Side-chain swaps in a nanobody against a Streptomyces HPF/RaiA family protein

The nanobody covered a strand surface with exposed hydrophobic side chains and scattered charges, a neighboring loop, and a helix rich in lysine and arginine. These belonged to the target, an HPF/RaiA family ribosome-associated protein from Streptomyces. All structures and binding effects described here were computed, not measured.

Target sequence: MTSDKAQATPTVRLRSDGPVDKDTLDYARAKVDAVVSRPGLPAVTGEVRIVRAARHAEHPWLATADLRVGGHQVVVLAEEATGREVVDKLQDRLRRQTDKAAHAWDDGHRAAAPPWRGGRQSA

Starting nanobody: EVQLLESGGGEVQPGGSLRLSCAASGFTSGIIIRSWYRQAPGKQREWVSTIDFNGDTDYAESVKGRFTISRDNAKNTLYLQMSSLRAEDTAVYYCARRVFQFIGGRLEPTEKVWGQGTLVTVKP

Folding the sequences together gives this model.
Amino acid sequence: MTSDKAQATPTVRLRSDGPVDKDTLDYARAKVDAVVSRPGLPAVTGEVRIVRAARHAEHPWLATADLRVGGHQVVVLAEEATGREVVDKLQDRLRRQTDKAAHAWDDGHRAAAPPWRGGRQSA
Amino acid sequence: EVQLLESGGGEVQPGGSLRLSCAASGFTSGIIIRSWYRQAPGKQREWVSTIDFNGDTDYAESVKGRFTISRDNAKNTLYLQMSSLRAEDTAVYYCARRVFQFIGGRLEPTEKVWGQGTLVTVKP
């Protein structure tokens, strides 16, 4: 547990839905901050949500991130069986995607890709 | 309603290769996460691999280096290239999909959709 509450940090809000325990939220805050505060990133803003479904589901933990990294949208999702696993997966994917966005920001011309790059299907 | 149909299963010798396909039908909008799972006789369904909408991939340790997940978004098809197959890879393989939609400015998940499964048998 670090004193991350004493930092003048980027505005990445952390929210929760459902019965998400405090230890999981504290873990998530630390892991997200470790990614978004890295040197060399443009300003990062947005929201991370940790969701625990009340029903008995195979993967009741969901994490989502909808961030802006230097104006580029970064959307990250994770689904896992436990709170620690979902936060670990979220952090890994966030690191990868914020690195990509930071490269796009440095290039100065890449438009943020829509999340639906795979085209449309019809029945 | 999206429907998923797996294909490409069959019998194969140890060390062999198979390519599984998962064709999706129906209209899809939103952010899609696509996965493969498998269920061996008498065991619980286990996660095998995932490819997210950004193209990032993940693999279970038991298949890493042997299996490759990929997709063709124009054909709405998910693939699993399996190589160096072992007897313990014998299972019914399922594809699965979860869609996330922006609702009221929030990214909300839908229920996970499952295919019917395709049987892979690696001969002893």
């Amino acid at each position: 547990m670090t004193s991350d509450k004493a930092q003048a940090t980027p505005t990445v809000r952390l929210r929760s839905d459902g019965p998400v325990d405090k230890d999981t939220l504290d873990y998530a805050r630390a892991k997200v901050d470790a990614v978004v505060s890295r040197p060399g990133l443009p300003a990062v803003t947005g929201e991370v949500r940790i969701v625990r479904a009340a029903r008995h589901a195979e993967h009741p933990w969901l994490a989502t991130a909808d961030l802006r990294v230097g104006g580029h949208q970064v959307v990250v999702l994770a689904e896992e069986a436990t709170g620690r696993e979902v936060v670990d997966k979220l952090q890994d994917r966030l690191r990868r995607q914020t690195d990509k966005a930071a490269h796009a920001w440095d290039d100065g011309h890449r438009a943020a890709a829509p999340p639906w790059r795979g085209g449309r299907q019809s029945a | 309603e999206v429907q998923l149909l797996e294909s490409g299963g069959g019998e194969v010798q140890p060390g062999g290769s198979l390519r599984l396909s998962c064709a999706a039908s129906g209209f899809t909008s939103g952010i899609i996460i696509r996965s493969w799972y498998r269920q061996a006789p008498g065991k619980q369904r286990e996660w095998v691999s995932t490819i997210d909408f950004n193209g990032d991939t993940d693999y279970a340790e038991s298949v890493k280096g042997r299996f490759t997940i990929s997709r063709d978004n124009a054909k709405n098809t998910l693939y699993l290239q399996m190589s160096s197959l072992r007897a313990e890879d014998t299972a019914v393989y399922y594809c699965a999909r979860r869609v996330f939609q922006f609702i009221g400015g929030r990214l909300e998940p839908t229920e996970k959709v499952w295919g019917q499964g395709t049987l892979v048998t690696v001969k002893p």

Numbering runs sequentially along each chain rather than by an antibody scheme. Every swap was made in the nanobody, and each variant was built on and compared with the incumbent, the best design so far.

1. T28S trimmed a CDR1 threonine that had no steady contact with the target. The swap was predicted to be harmless, and the start remained the incumbent. Although the pose shifted, serine also found no lasting partner, which probably explains the indifference.

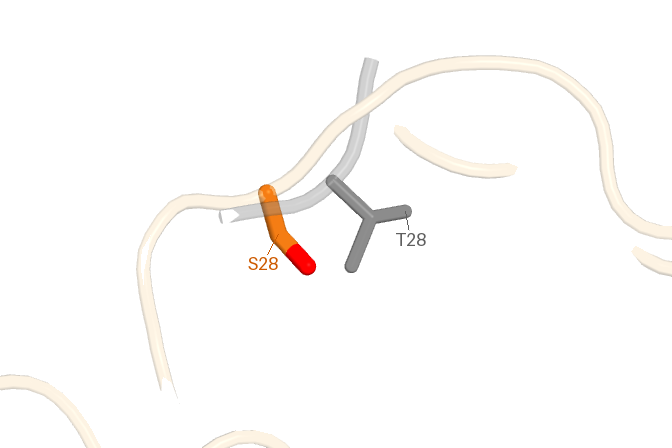
T28S, with the old side chain gray and the new one orange; target residues, blue in close-ups, are too distant to be drawn here. Here and below, any dashes link polar atoms that lie close in one sampled model; only those that persist from model to model count as bonds in the text.

2. D56W replaced a CDR2 aspartate that formed salt bridges with target R96 and K100 and a hydrogen bond with Q97, while R106Y replaced a CDR3 arginine near the like-charged target R49. The variant ranked worse and could not be placed reliably. Losing the salt bridges may have outweighed any relief from repulsion.

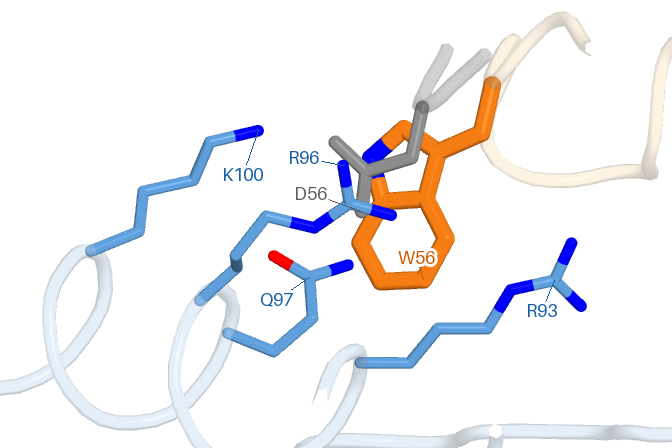
D56W beside target R93, R96, Q97 and K100.

3. D58Y changed a CDR2 aspartate that paired with target K89 and R93 but also lay near the acidic D92. Predicted affinity was lower, and the binding geometry became uncertain. This single swap suggested that negative charge suited the spot despite its acidic neighbor.

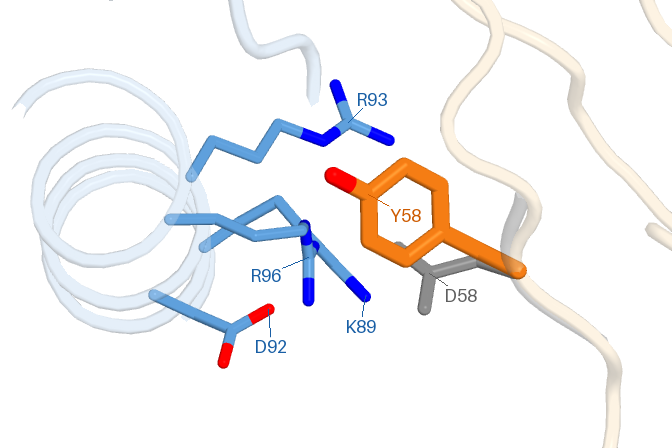
D58Y beside target K89, D92, R93 and R96.

4. In CDR3, R98N removed the arginine that paired with target E79, and F100W enlarged a ring resting on target T64 and L77. The pair was inferior by the score. No dependable pose emerged, so either the missing charge or the added bulk could have been responsible.

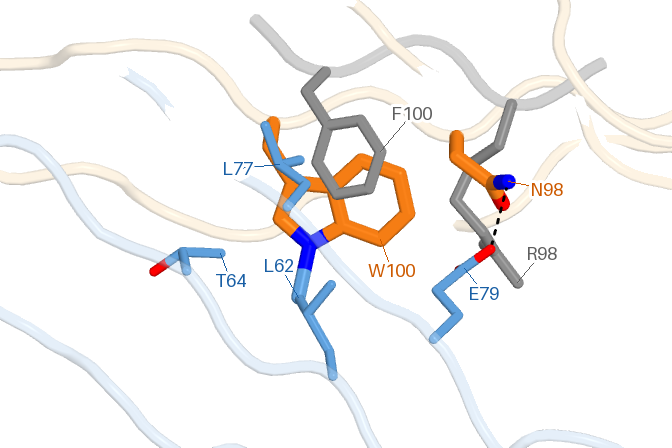
F100W and R98N with target L62, T64, L77 and E79.

5. T28Y put a ring at the uninvolved CDR1 position, and F53W enlarged a CDR2 phenylalanine lying against target V75 and L77. Predicted affinity was about the same, and neither swap was kept. In a shifted pose, Y28 stayed free, while W53 touched target V75 and hydrogen-bonded to its backbone, perhaps offsetting the lost L77 contact.

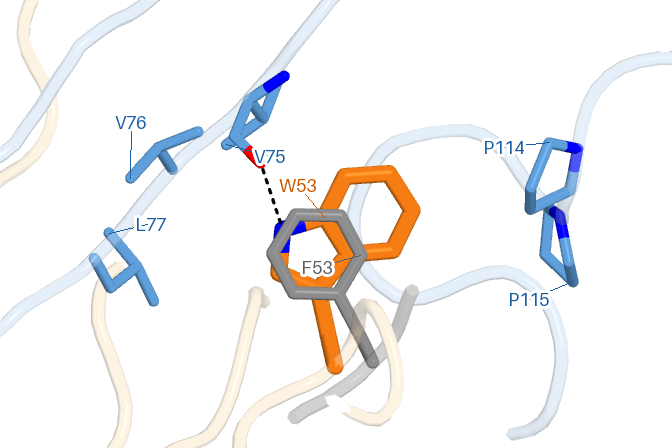
F53W near target V75, V76 and L77.

6. R98N again removed the partner of target E79, now alongside L107D, which replaced a CDR3 leucine covering target T64 and L77. Together they were predicted to be harmful. The model settled on no clear arrangement, but breaking a salt bridge and bringing charge to a hydrophobic patch were both plausible costs.

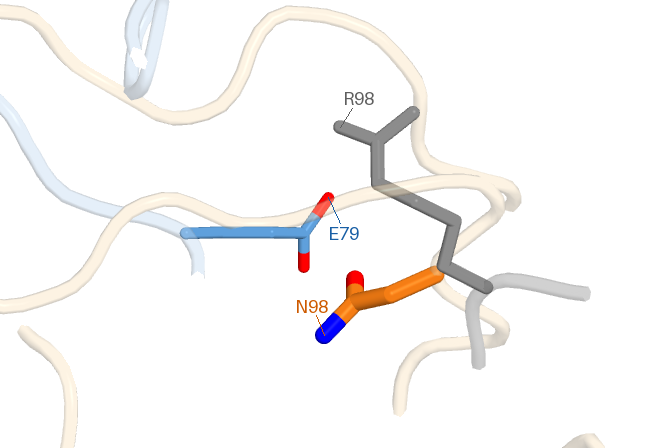
R98N and target E79.

7. D56P took away the acid facing target R96, Q97 and K100, and R98H replaced the arginine facing target E79. This variant ranked worse, with no trustworthy pose. Proline constrains the backbone and histidine is mostly neutral, so probably neither could maintain the original charge pairing.

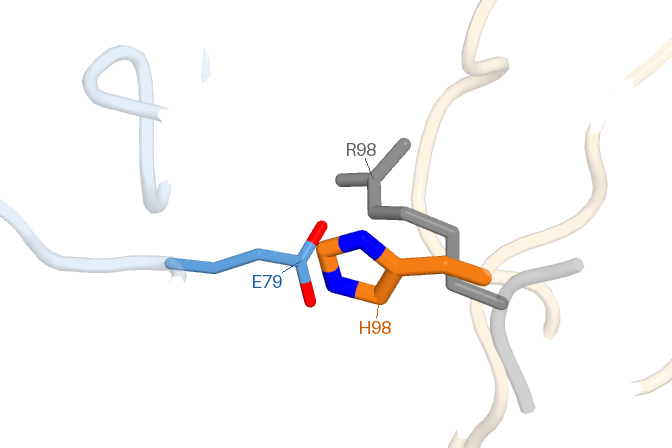
R98H and target E79.

8. D56E lengthened the acid that met target R96, Q97 and K100, and T57I changed its CDR2 neighbor, which had no steady contact. Predicted affinity was far higher, and this variant became the incumbent. In the shifted pose, E56 kept the R96 salt bridge and Q97 hydrogen bond, gave up K100 and lay against R93 and R96. I57 only grazed target R93, while framework W47 gained contact with target H59. The longer acid may have fitted the helix better, although neither swap was tested alone.

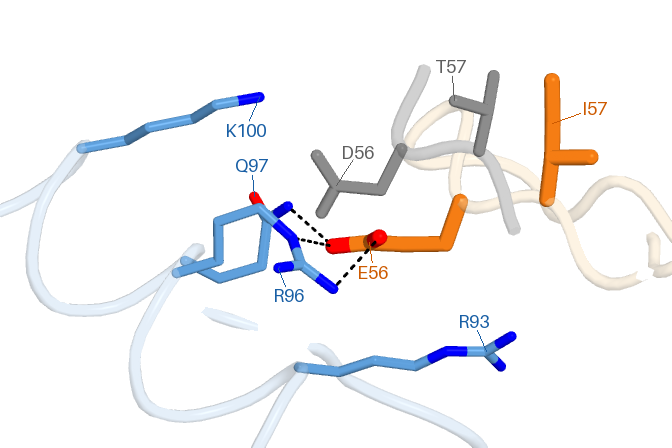
D56E and T57I with target R93, R96, Q97 and K100.

9. F53E replaced the ring then resting on target V75, L77 and W116, and I57D replaced the isoleucine at the edge of target R93. The result was inferior by the score. The pose moved and binder I31 reached target L77, but E53 held no steady contact and D57 merely brushed target R96. Lost hydrophobic packing was a likely cost.

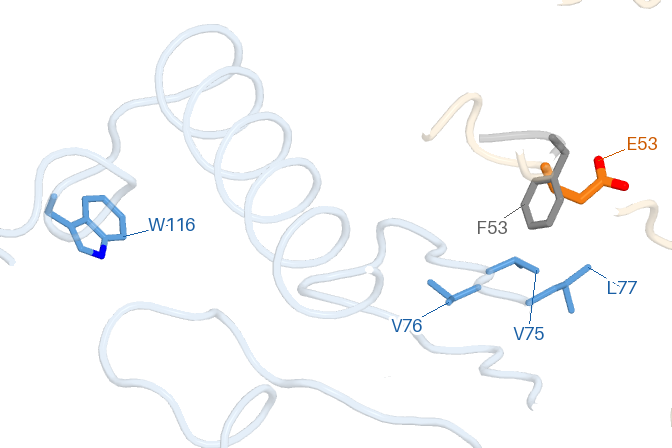
F53E near target V75, V76, L77 and W116.

10. T28Q changed a threonine that now skimmed the target's tail at Q121, S122 and A123, and F53Y added a hydroxyl to the ring on target V75, L77 and W116. The variant ranked worse. Q28 had no stable partner, while Y53 touched V75 and hydrogen-bonded to its backbone. As the pose shifted, framework Y37 gained target H59, but binder I31 and E56 lost their packing against V75 and R93, respectively. Those losses may have outweighed the new bond.

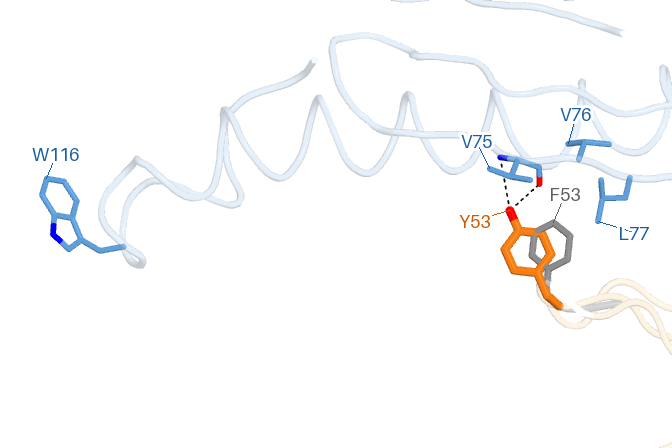
F53Y near target V75, V76, L77 and W116.

11. I31Y replaced a CDR1 isoleucine on target V75, and F102Y added a hydroxyl to a CDR3 ring on target D66. The pair was predicted to be helpful and was carried forward. Both tyrosines kept those contacts, and Y102 added hydrogen bonds to target D66 and Q73. The adjusted pose also brought binder R98 against target L62, paired binder K112 with target E79, and left binder E108 near the like-charged D17. The hydrogen bonds offered a plausible reason, but the swaps were not separated.

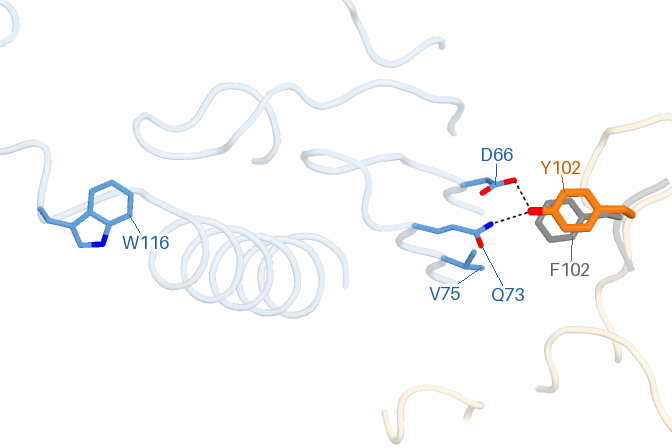
F102Y among target D66, Q73, V75 and W116.

12. E56W removed the acid engaging target R93, R96 and Q97, and R98Y removed the arginine contacting target L62 and E79. Predicted affinity was far lower, and no convincing placement was found. Aromatic rings presumably could not stand in for salt bridges on both helix and strand.

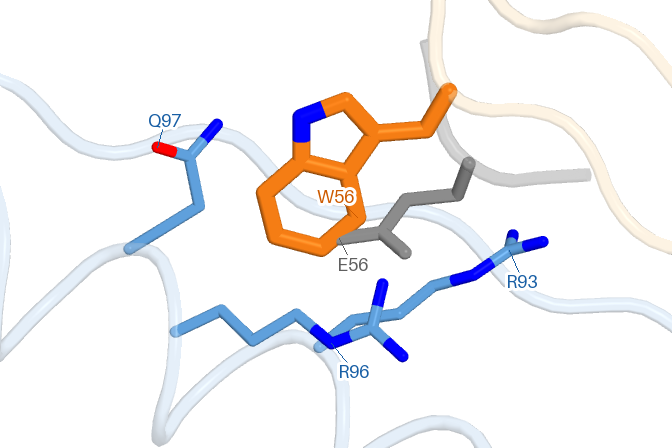
E56W beside target R93, R96 and Q97.

13. Y31E exchanged the ring on target V75 for an acid, and E108D shortened a CDR3 acid that paired with target R49 near D17. The variant ranked far worse. D108 kept the same partners and framework Y37 gained target E58, but E31 scarcely reached target V75 and L77. Position 31 was therefore the likelier cause.

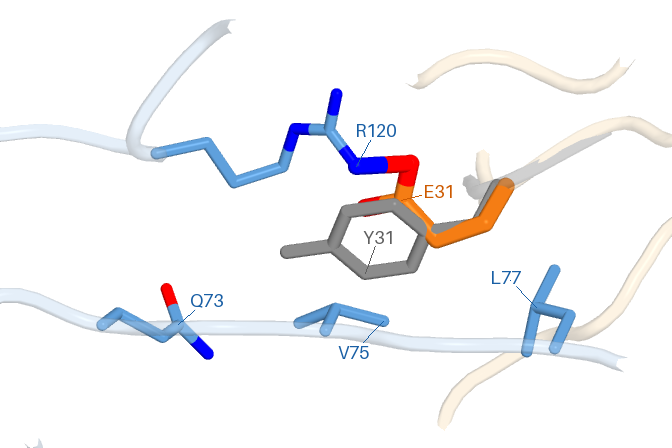
Y31E near target Q73, V75, L77 and R120.

14. Y31S alone replaced the tyrosine on target V75 with a small polar residue. It was predicted to be very harmful. Serine made no lasting contact, and binder R106 stopped packing against target R49. Position 31 appeared to need enough nonpolar bulk to reach the strand.

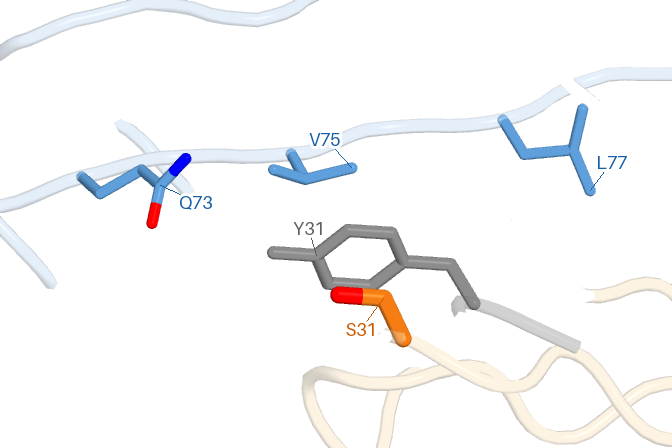
Y31S near target Q73, V75 and L77.

15. I33V shortened a CDR1 side chain resting on target L77. The variant was superior by the score and became the incumbent. V33 still touched L77, binder F100 traded target T64 for L62, binder R98 left L62, and binder E108 no longer sat close to target D17. The smaller residue may have let CDR3 settle more comfortably.

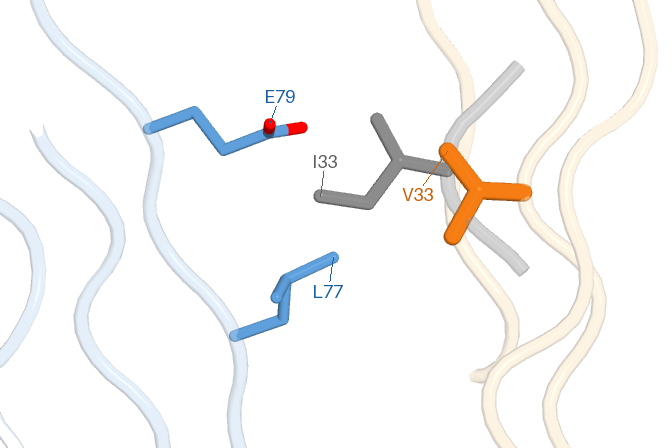
I33V beside target L77 and E79.

16. D58E lengthened the aspartate that lay against target K89 and paired with K89 and R93. Predicted affinity was lower. The glutamate kept both salt bridges but lost the packing and approached the acidic target E80, while binder W47 lost target H59. The extra reach probably brought repulsion and a looser fit.

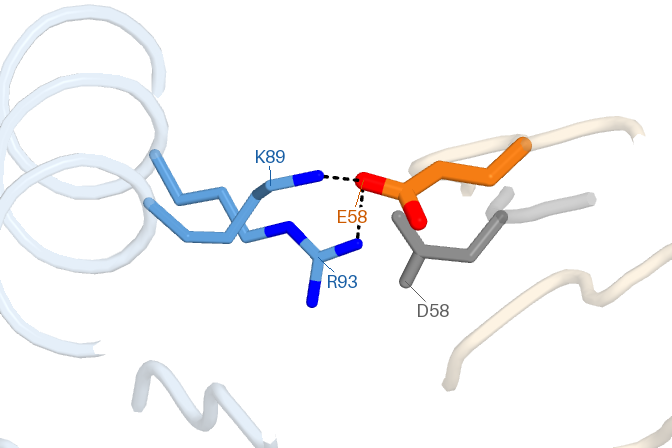
D58E beside target K89 and R93.

The best design was variant 15, which carried I31Y, I33V, D56E, T57I and F102Y. It ranked far better than the start, and its interface was predicted with confidence.

Final nanobody: EVQLLESGGGEVQPGGSLRLSCAASGFTSGYIVRSWYRQAPGKQREWVSTIDFNGEIDYAESVKGRFTISRDNAKNTLYLQMSSLRAEDTAVYYCARRVFQYIGGRLEPTEKVWGQGTLVTVKP

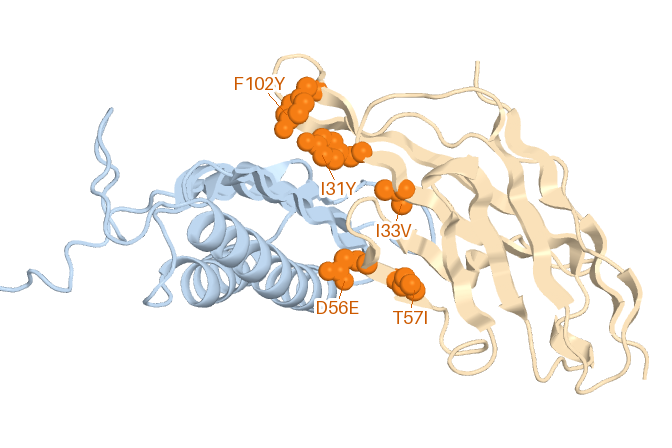
The final complex, with the target pale blue, the binder pale orange and side chains that differ from the start as orange spheres.

On the target's strands, the predictions favored hydrophobic cover for V75, L77 and L62, supplied by aromatic rings at binder positions 31, 53 and 100 and by valine over isoleucine at 33. Polar contacts surrounded this patch: binder N54 bonded to the V75 backbone, Y102 to target D66 and Q73, and R98 paired with target E79. Along the basic helix, they favored acids of particular lengths, with glutamate at 56 (introduced together with I57) facing R96 and Q97, and aspartate at 58 facing K89 and R93.

The predictions disfavored serine at 31 and a longer or aromatic residue at 58. Variants that put acids at the hydrophobic positions 31, 53 or 107, or removed the charge at 56 or 98, also ranked worse, although each carried a second swap.